# A minibinder against an SRPBCC family protein

The starting design was a 77-residue minibinder that set two helices against a loop-rich surface of an SRPBCC family protein from Methylococcales. All structures and effects described here were predicted by a structural model and remain unverified by experiment.

Target sequence: MKRFLPLIALSTLVWAGSADAHGPTREKHSESIEINAAPEAVWALVGDFAHPEKWMSVVESTTAQGGNEKGATRELKLKGAAAPLKEELKNVDAEKKVIQYKVVDPTDPAVFPVNNYSAKISVEANGAGSKVEWDAAFYRWFLNNNPPDGENEAAAKAAVEKVVKESLQSLKAIAEKK

Starting binder sequence: QEIDLENVNEEDYEGYEKVFAEMIGDVDSERELMSAARHFLKQMGLDPKYAEELVKLVLADPENPKAIAVKFIKKYQ

On binder helix 1, Val19 rested against target Tyr139 and Leu143, while Glu22 formed a salt bridge with target Arg26 and hydrogen bonds with Asn116 and Tyr139. Asp26, in a binder loop, paired with target Lys90. On binder helix 2, His39 met target Asp105 and Pro106, and Phe40, Gln43 and Met44 gathered around target Leu143. Each variant was made from, and compared with, the parent sequence, meaning the best design at that point.

## The helices facing target Leu143

The first mutation was A21S, and its predicted effect was a looser hold on the target. Neither alanine nor serine at this helix 1 position made a lasting target contact. The binder shifted, bringing its Asp12 against target His22 and Gly23. Serine favors helices less than alanine does, which may have mattered, but the contacts did not explain the loss. Ala21 was kept.

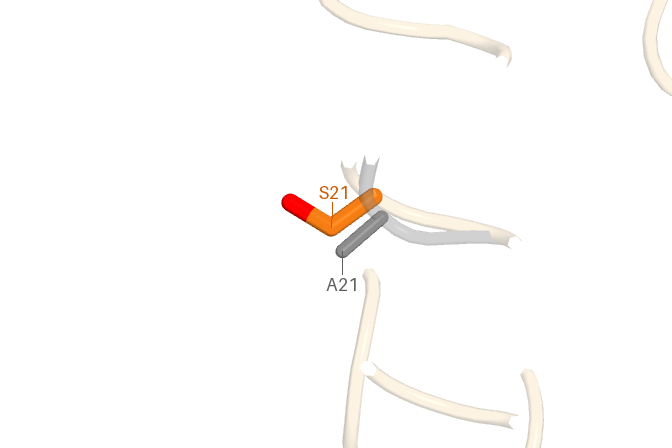
A21S, with the old side chain gray and the new one orange; target residues, blue in the close-ups, were too distant to be drawn here. The close-ups each come from a single predicted structure, whose polar contacts are dashed; the text goes by what most predictions agree on, which may be fewer bonds.

The sequence containing M44Q was predicted to bind far more loosely. Binder Met44 had lain against target Leu143 and Asn144, with a backbone hydrogen bond to the latter. With glutamine, the binder could not be placed reliably. A polar amide was probably a poor substitute for methionine beside a hydrophobic leucine, and the mutation was dropped.

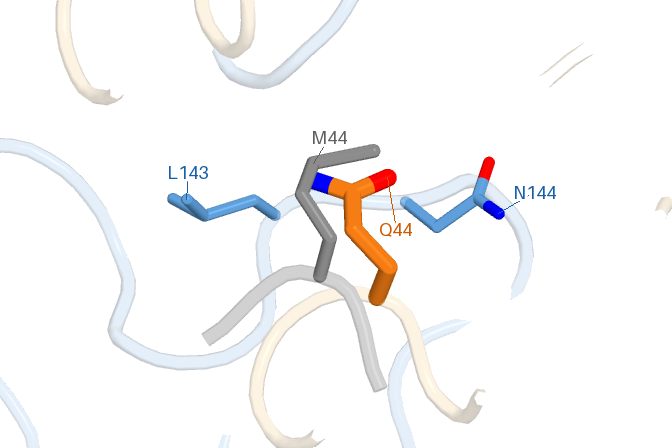
M44Q beside target Leu143 and Asn144.

Against the parent sequence, the Y16N variant lost heavily on predicted affinity. Binder Tyr16, in helix 1, had only grazed target Gly23, Pro24 and Leu143, yet asparagine left no dependable binding arrangement. Such light contacts did not account for so large a loss; the ring may have supported the binder's own structure. Tyr16 stayed.

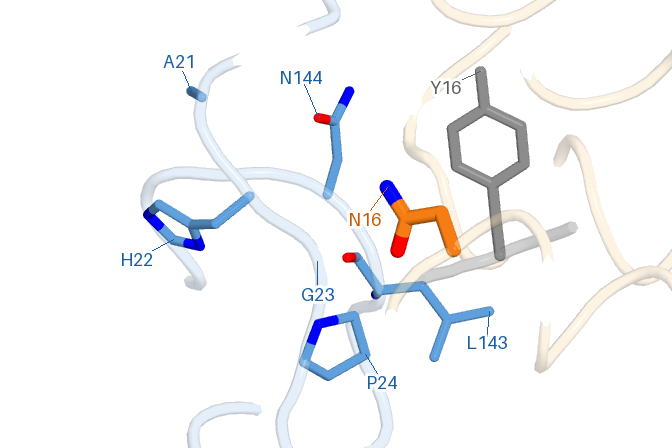
Y16N with nearby target residues, including Gly23, Pro24, Leu143 and Asn144.

Binding was computed for F40M, which weakened it. The ring of binder Phe40 had pressed against target Leu143, whereas methionine hardly reached it. As the binder moved, its Tyr16 gained a hydrogen bond to target Asn144 and its Val19 met target Pro24, but its Met44 lost packing against Asn144. The flexible chain apparently could not replace the broad aromatic surface, so Phe40 was retained.

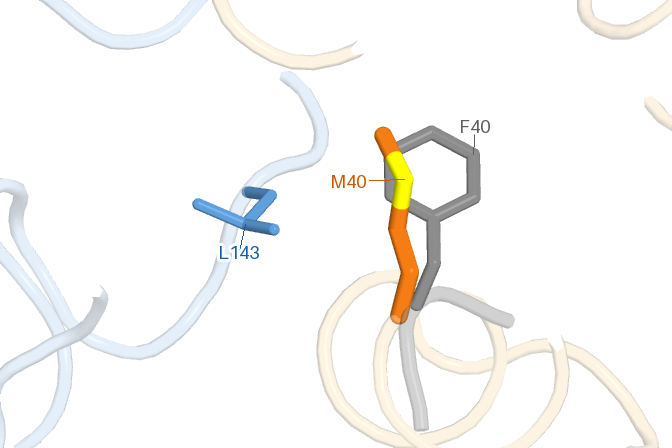
F40M beside target Leu143.

## Helix 1 and the loop before it

When the binder took on K18N, its predicted engagement with the target was enhanced. Both lysine and asparagine at this helix 1 position only brushed target Tyr139. The binder settled differently, however, and its Glu14 gained a hydrogen bond to target Asn145. The benefit may therefore have been indirect, arising from the repositioning or the removal of a positive charge. K18N was carried into the parent sequence.

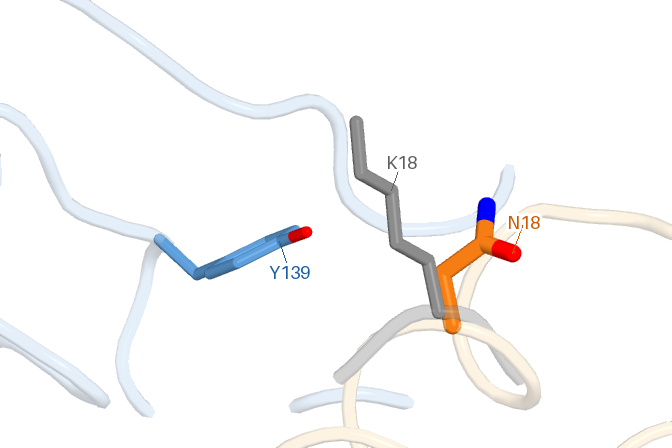
K18N beside target Tyr139.

E14D probably made little difference to predicted binding. The shorter aspartate in this binder loop kept the hydrogen bond to target Asn145 and added one to the backbone of target Gly23. With an accompanying shift, binder Asp26 formed a salt bridge to target Lys102. These polar contacts may only have repaid the cost of displacing water, and Glu14 remained.

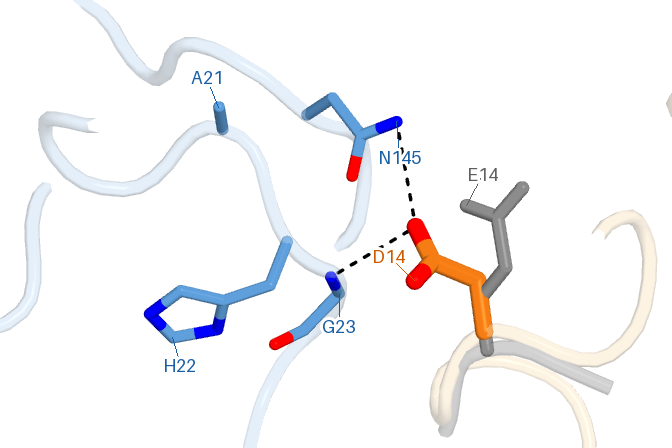
E14D with target Ala21, His22, Gly23 and Asn145.

## Helix 2 along target Trp141 to Asn144

With M44L, the modelled hold on the target became much looser. Leucine preserved the backbone hydrogen bond to target Asn144 but lost methionine's packing against Leu143 and Asn144. The binder shifted, its Tyr16 meeting target Gly23 and Asn144 while its Glu14 let go of target Asn145. Hydrophobicity alone seemed insufficient, perhaps because branched leucine lacked methionine's reach. The parent sequence was unchanged.

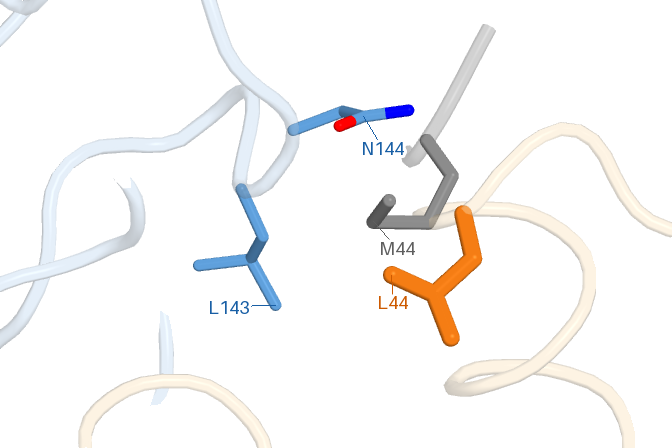
M44L beside target Leu143 and Asn144.

The sequence containing M44Q, now alongside K18N, bound far more loosely in the prediction. Once again, no trustworthy complex emerged when the methionine lying against target Leu143 and Asn144 became glutamine. K18N did not make the polar replacement tolerable, and Met44 stayed.

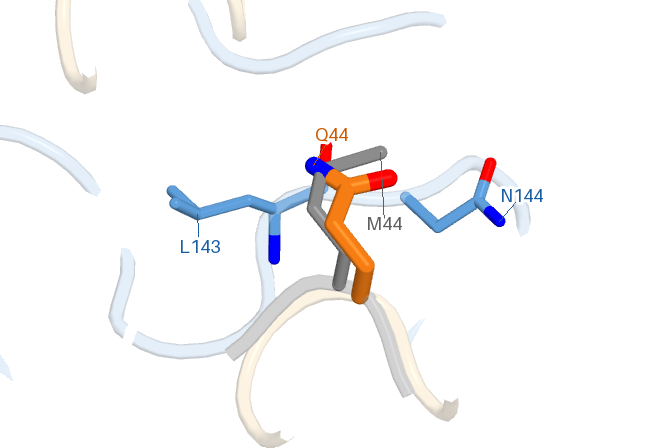
M44Q in the K18N background, with target Leu143 and Asn144.

Compared with the parent sequence, the Q43T variant won on predicted affinity. Threonine gave up glutamine's hydrogen bonds to target Asn115 and the Trp141 backbone, but still nestled against Trp141 and Leu143 and kept the backbone-to-backbone hydrogen bond with Leu143. In the adjusted complex, binder His39 bonded to target Asn115, the backbone of binder Val19 bonded to target Asn116, and binder Asp26 paired with target Lys102, although binder Lys42 left target Trp141. The smaller side chain may have let both helices seat more favorably. Q43T joined K18N in the parent sequence.

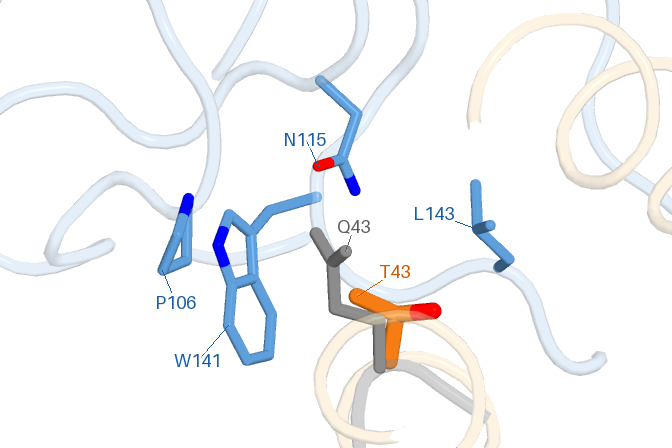
Q43T among target Pro106, Asn115, Trp141 and Leu143.

Binding was modelled for F40L, which hurt it severely. Leucine made only glancing contact with target Leu143, where phenylalanine had fitted closely. The binder moved, its Tyr16 gaining contacts with target Gly23 and Asn145 and its His39 trading target Trp141 for Asp105, while its Val19 lost the bond to target Asn116. As with methionine, an aliphatic side chain seemed unable to fill the ring's place. The mutation was discarded.

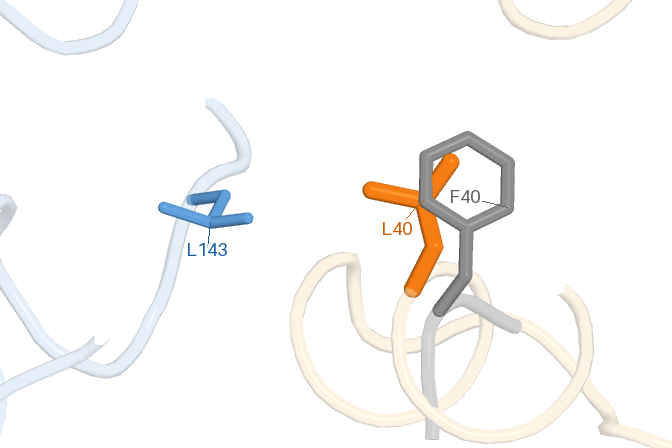
F40L beside target Leu143.

## The polar patch at target Arg26

Once the binder carried E22K, its expected engagement with the target was impaired. Binder Glu22 had formed a salt bridge with target Arg26 and hydrogen bonds with Asn116 and Tyr139. Lysine lost these and merely skimmed Asn116 and Tyr139. The shifted binder also lost the contact of Tyr16 with target Pro24 and the backbone bond of Val19 to target Asn116. A positive side chain that cannot accept hydrogen bonds was probably ill suited to the arginine's surroundings, and Glu22 was kept.

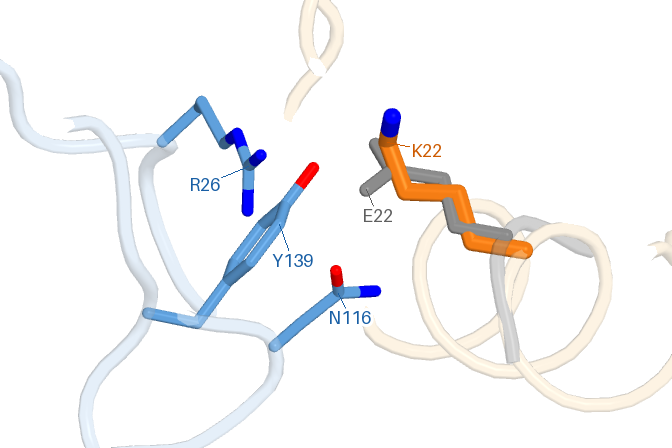
E22K with target Arg26, Asn116 and Tyr139.

## The helix 2 side chains around target Leu143

M44I probably impaired binding, according to the prediction. Like methionine, isoleucine lay against target Leu143 and Asn144 and made the backbone hydrogen bond to Asn144, so the contacts offered no explanation. Its branch close to the backbone may have suited the helix less well. Met44 was retained.

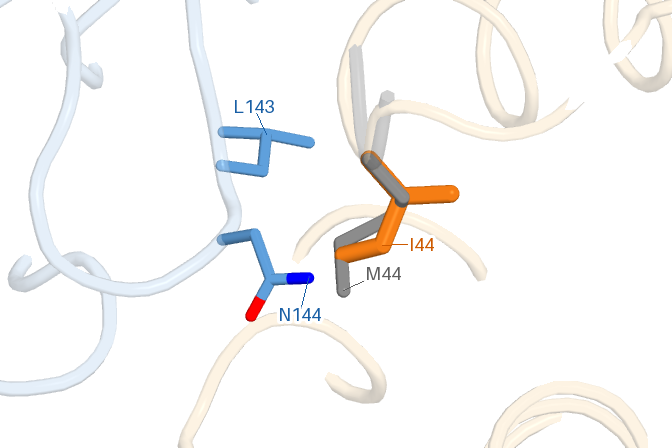
M44I beside target Leu143 and Asn144.

For T43E, the computed effect was a far looser hold on the target. Binder Thr43 had sat against target Trp141 and Leu143, sharing a backbone hydrogen bond with the latter, but the glutamate variant found no convincing placement. Because similarly sized glutamine had been accommodated earlier, a negative charge beside these hydrophobic residues was a likelier cause than length alone. Thr43 stayed.

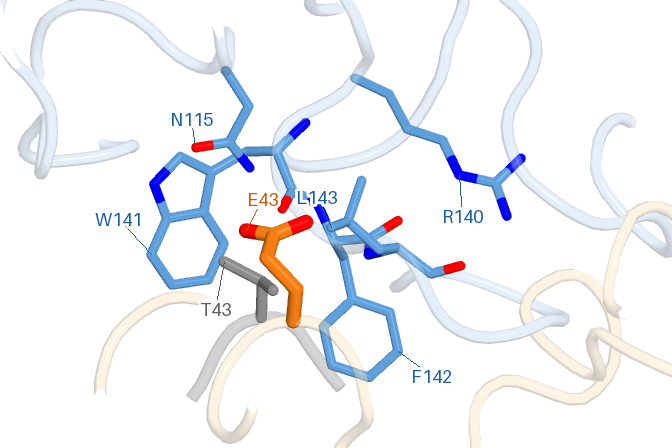
T43E laid onto the parent's pose, with target Asn115, Arg140, Trp141, Phe142 and Leu143.

The sequence containing F40Y was predicted to bind much more loosely. Tyrosine maintained the ring's contact with target Leu143, and binder Tyr16 even gained contacts with target Gly23, Asn144 and Asn145. The loss was thus not evident from the contacts, though the added hydroxyl may have been costly in a nonpolar setting. The parent sequence kept Phe40.

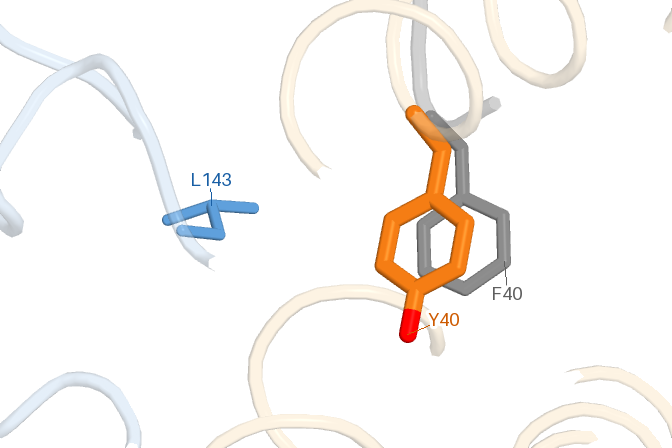
F40Y beside target Leu143.

Against the parent sequence carrying K18N+Q43T, the M44Q variant lost on predicted affinity. This time glutamine could be placed, hydrogen bonding to target Asn144 and the Leu143 backbone and resting against Asn144. It lacked methionine's packing against Leu143, however. Binder Phe40 also lost that leucine as Tyr16 gained it, and binder Val19 lost its bond to target Asn116. The penalty was milder than before, but polar bonds apparently did not make up for the nonpolar packing, and the mutation was not adopted.

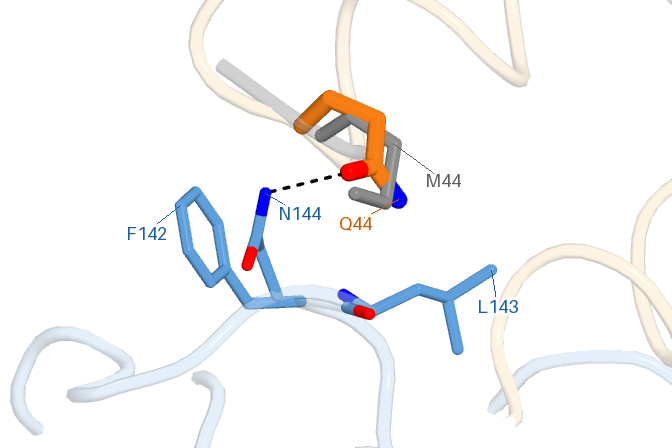
M44Q in the K18N+Q43T background, with target Phe142, Leu143 and Asn144.

## The whole interface

The best design was K18N+Q43T, which had a confidently modelled interface and was predicted to bind far better than the starting design.

Final binder sequence: QEIDLENVNEEDYEGYENVFAEMIGDVDSERELMSAARHFLKTMGLDPKYAEELVKLVLADPENPKAIAVKFIKKYQ

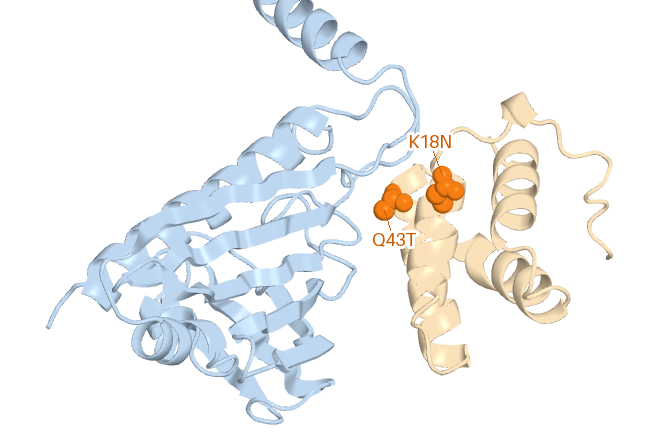
The final complex, with the target pale blue, the binder pale orange and the side chains changed by K18N+Q43T as orange spheres.

The predictions favored a binder that surrounded target Leu143 with closely fitting side chains from Val19, Phe40, Thr43 and Met44. Position 40 did best with an aromatic ring lacking a hydroxyl, and position 44 with unbranched, nonpolar methionine. At position 43, compact, neutral threonine was preferred against target Trp141 and Leu143, with its backbone bond to Leu143 intact.

Around this center, the predictions favored an acidic side chain at binder position 22, facing target Arg26, Asn116 and Tyr139. Binder His39 engaged target Pro106, Asn115 and Trp141, and binder Asp26 paired with target Lys102, though neither position was varied. Binder Tyr16, Asn18 and Ala21 were each preferred over the one alternative compared, despite limited or absent direct contact.

The predictions argued against aliphatic residues or tyrosine at binder position 40, branched or polar residues at 44, a negative charge at 43 and a positive charge at 22. Extra hydrogen bonds alone were a poor guide to predicted affinity, especially when packing around target Leu143 was lost.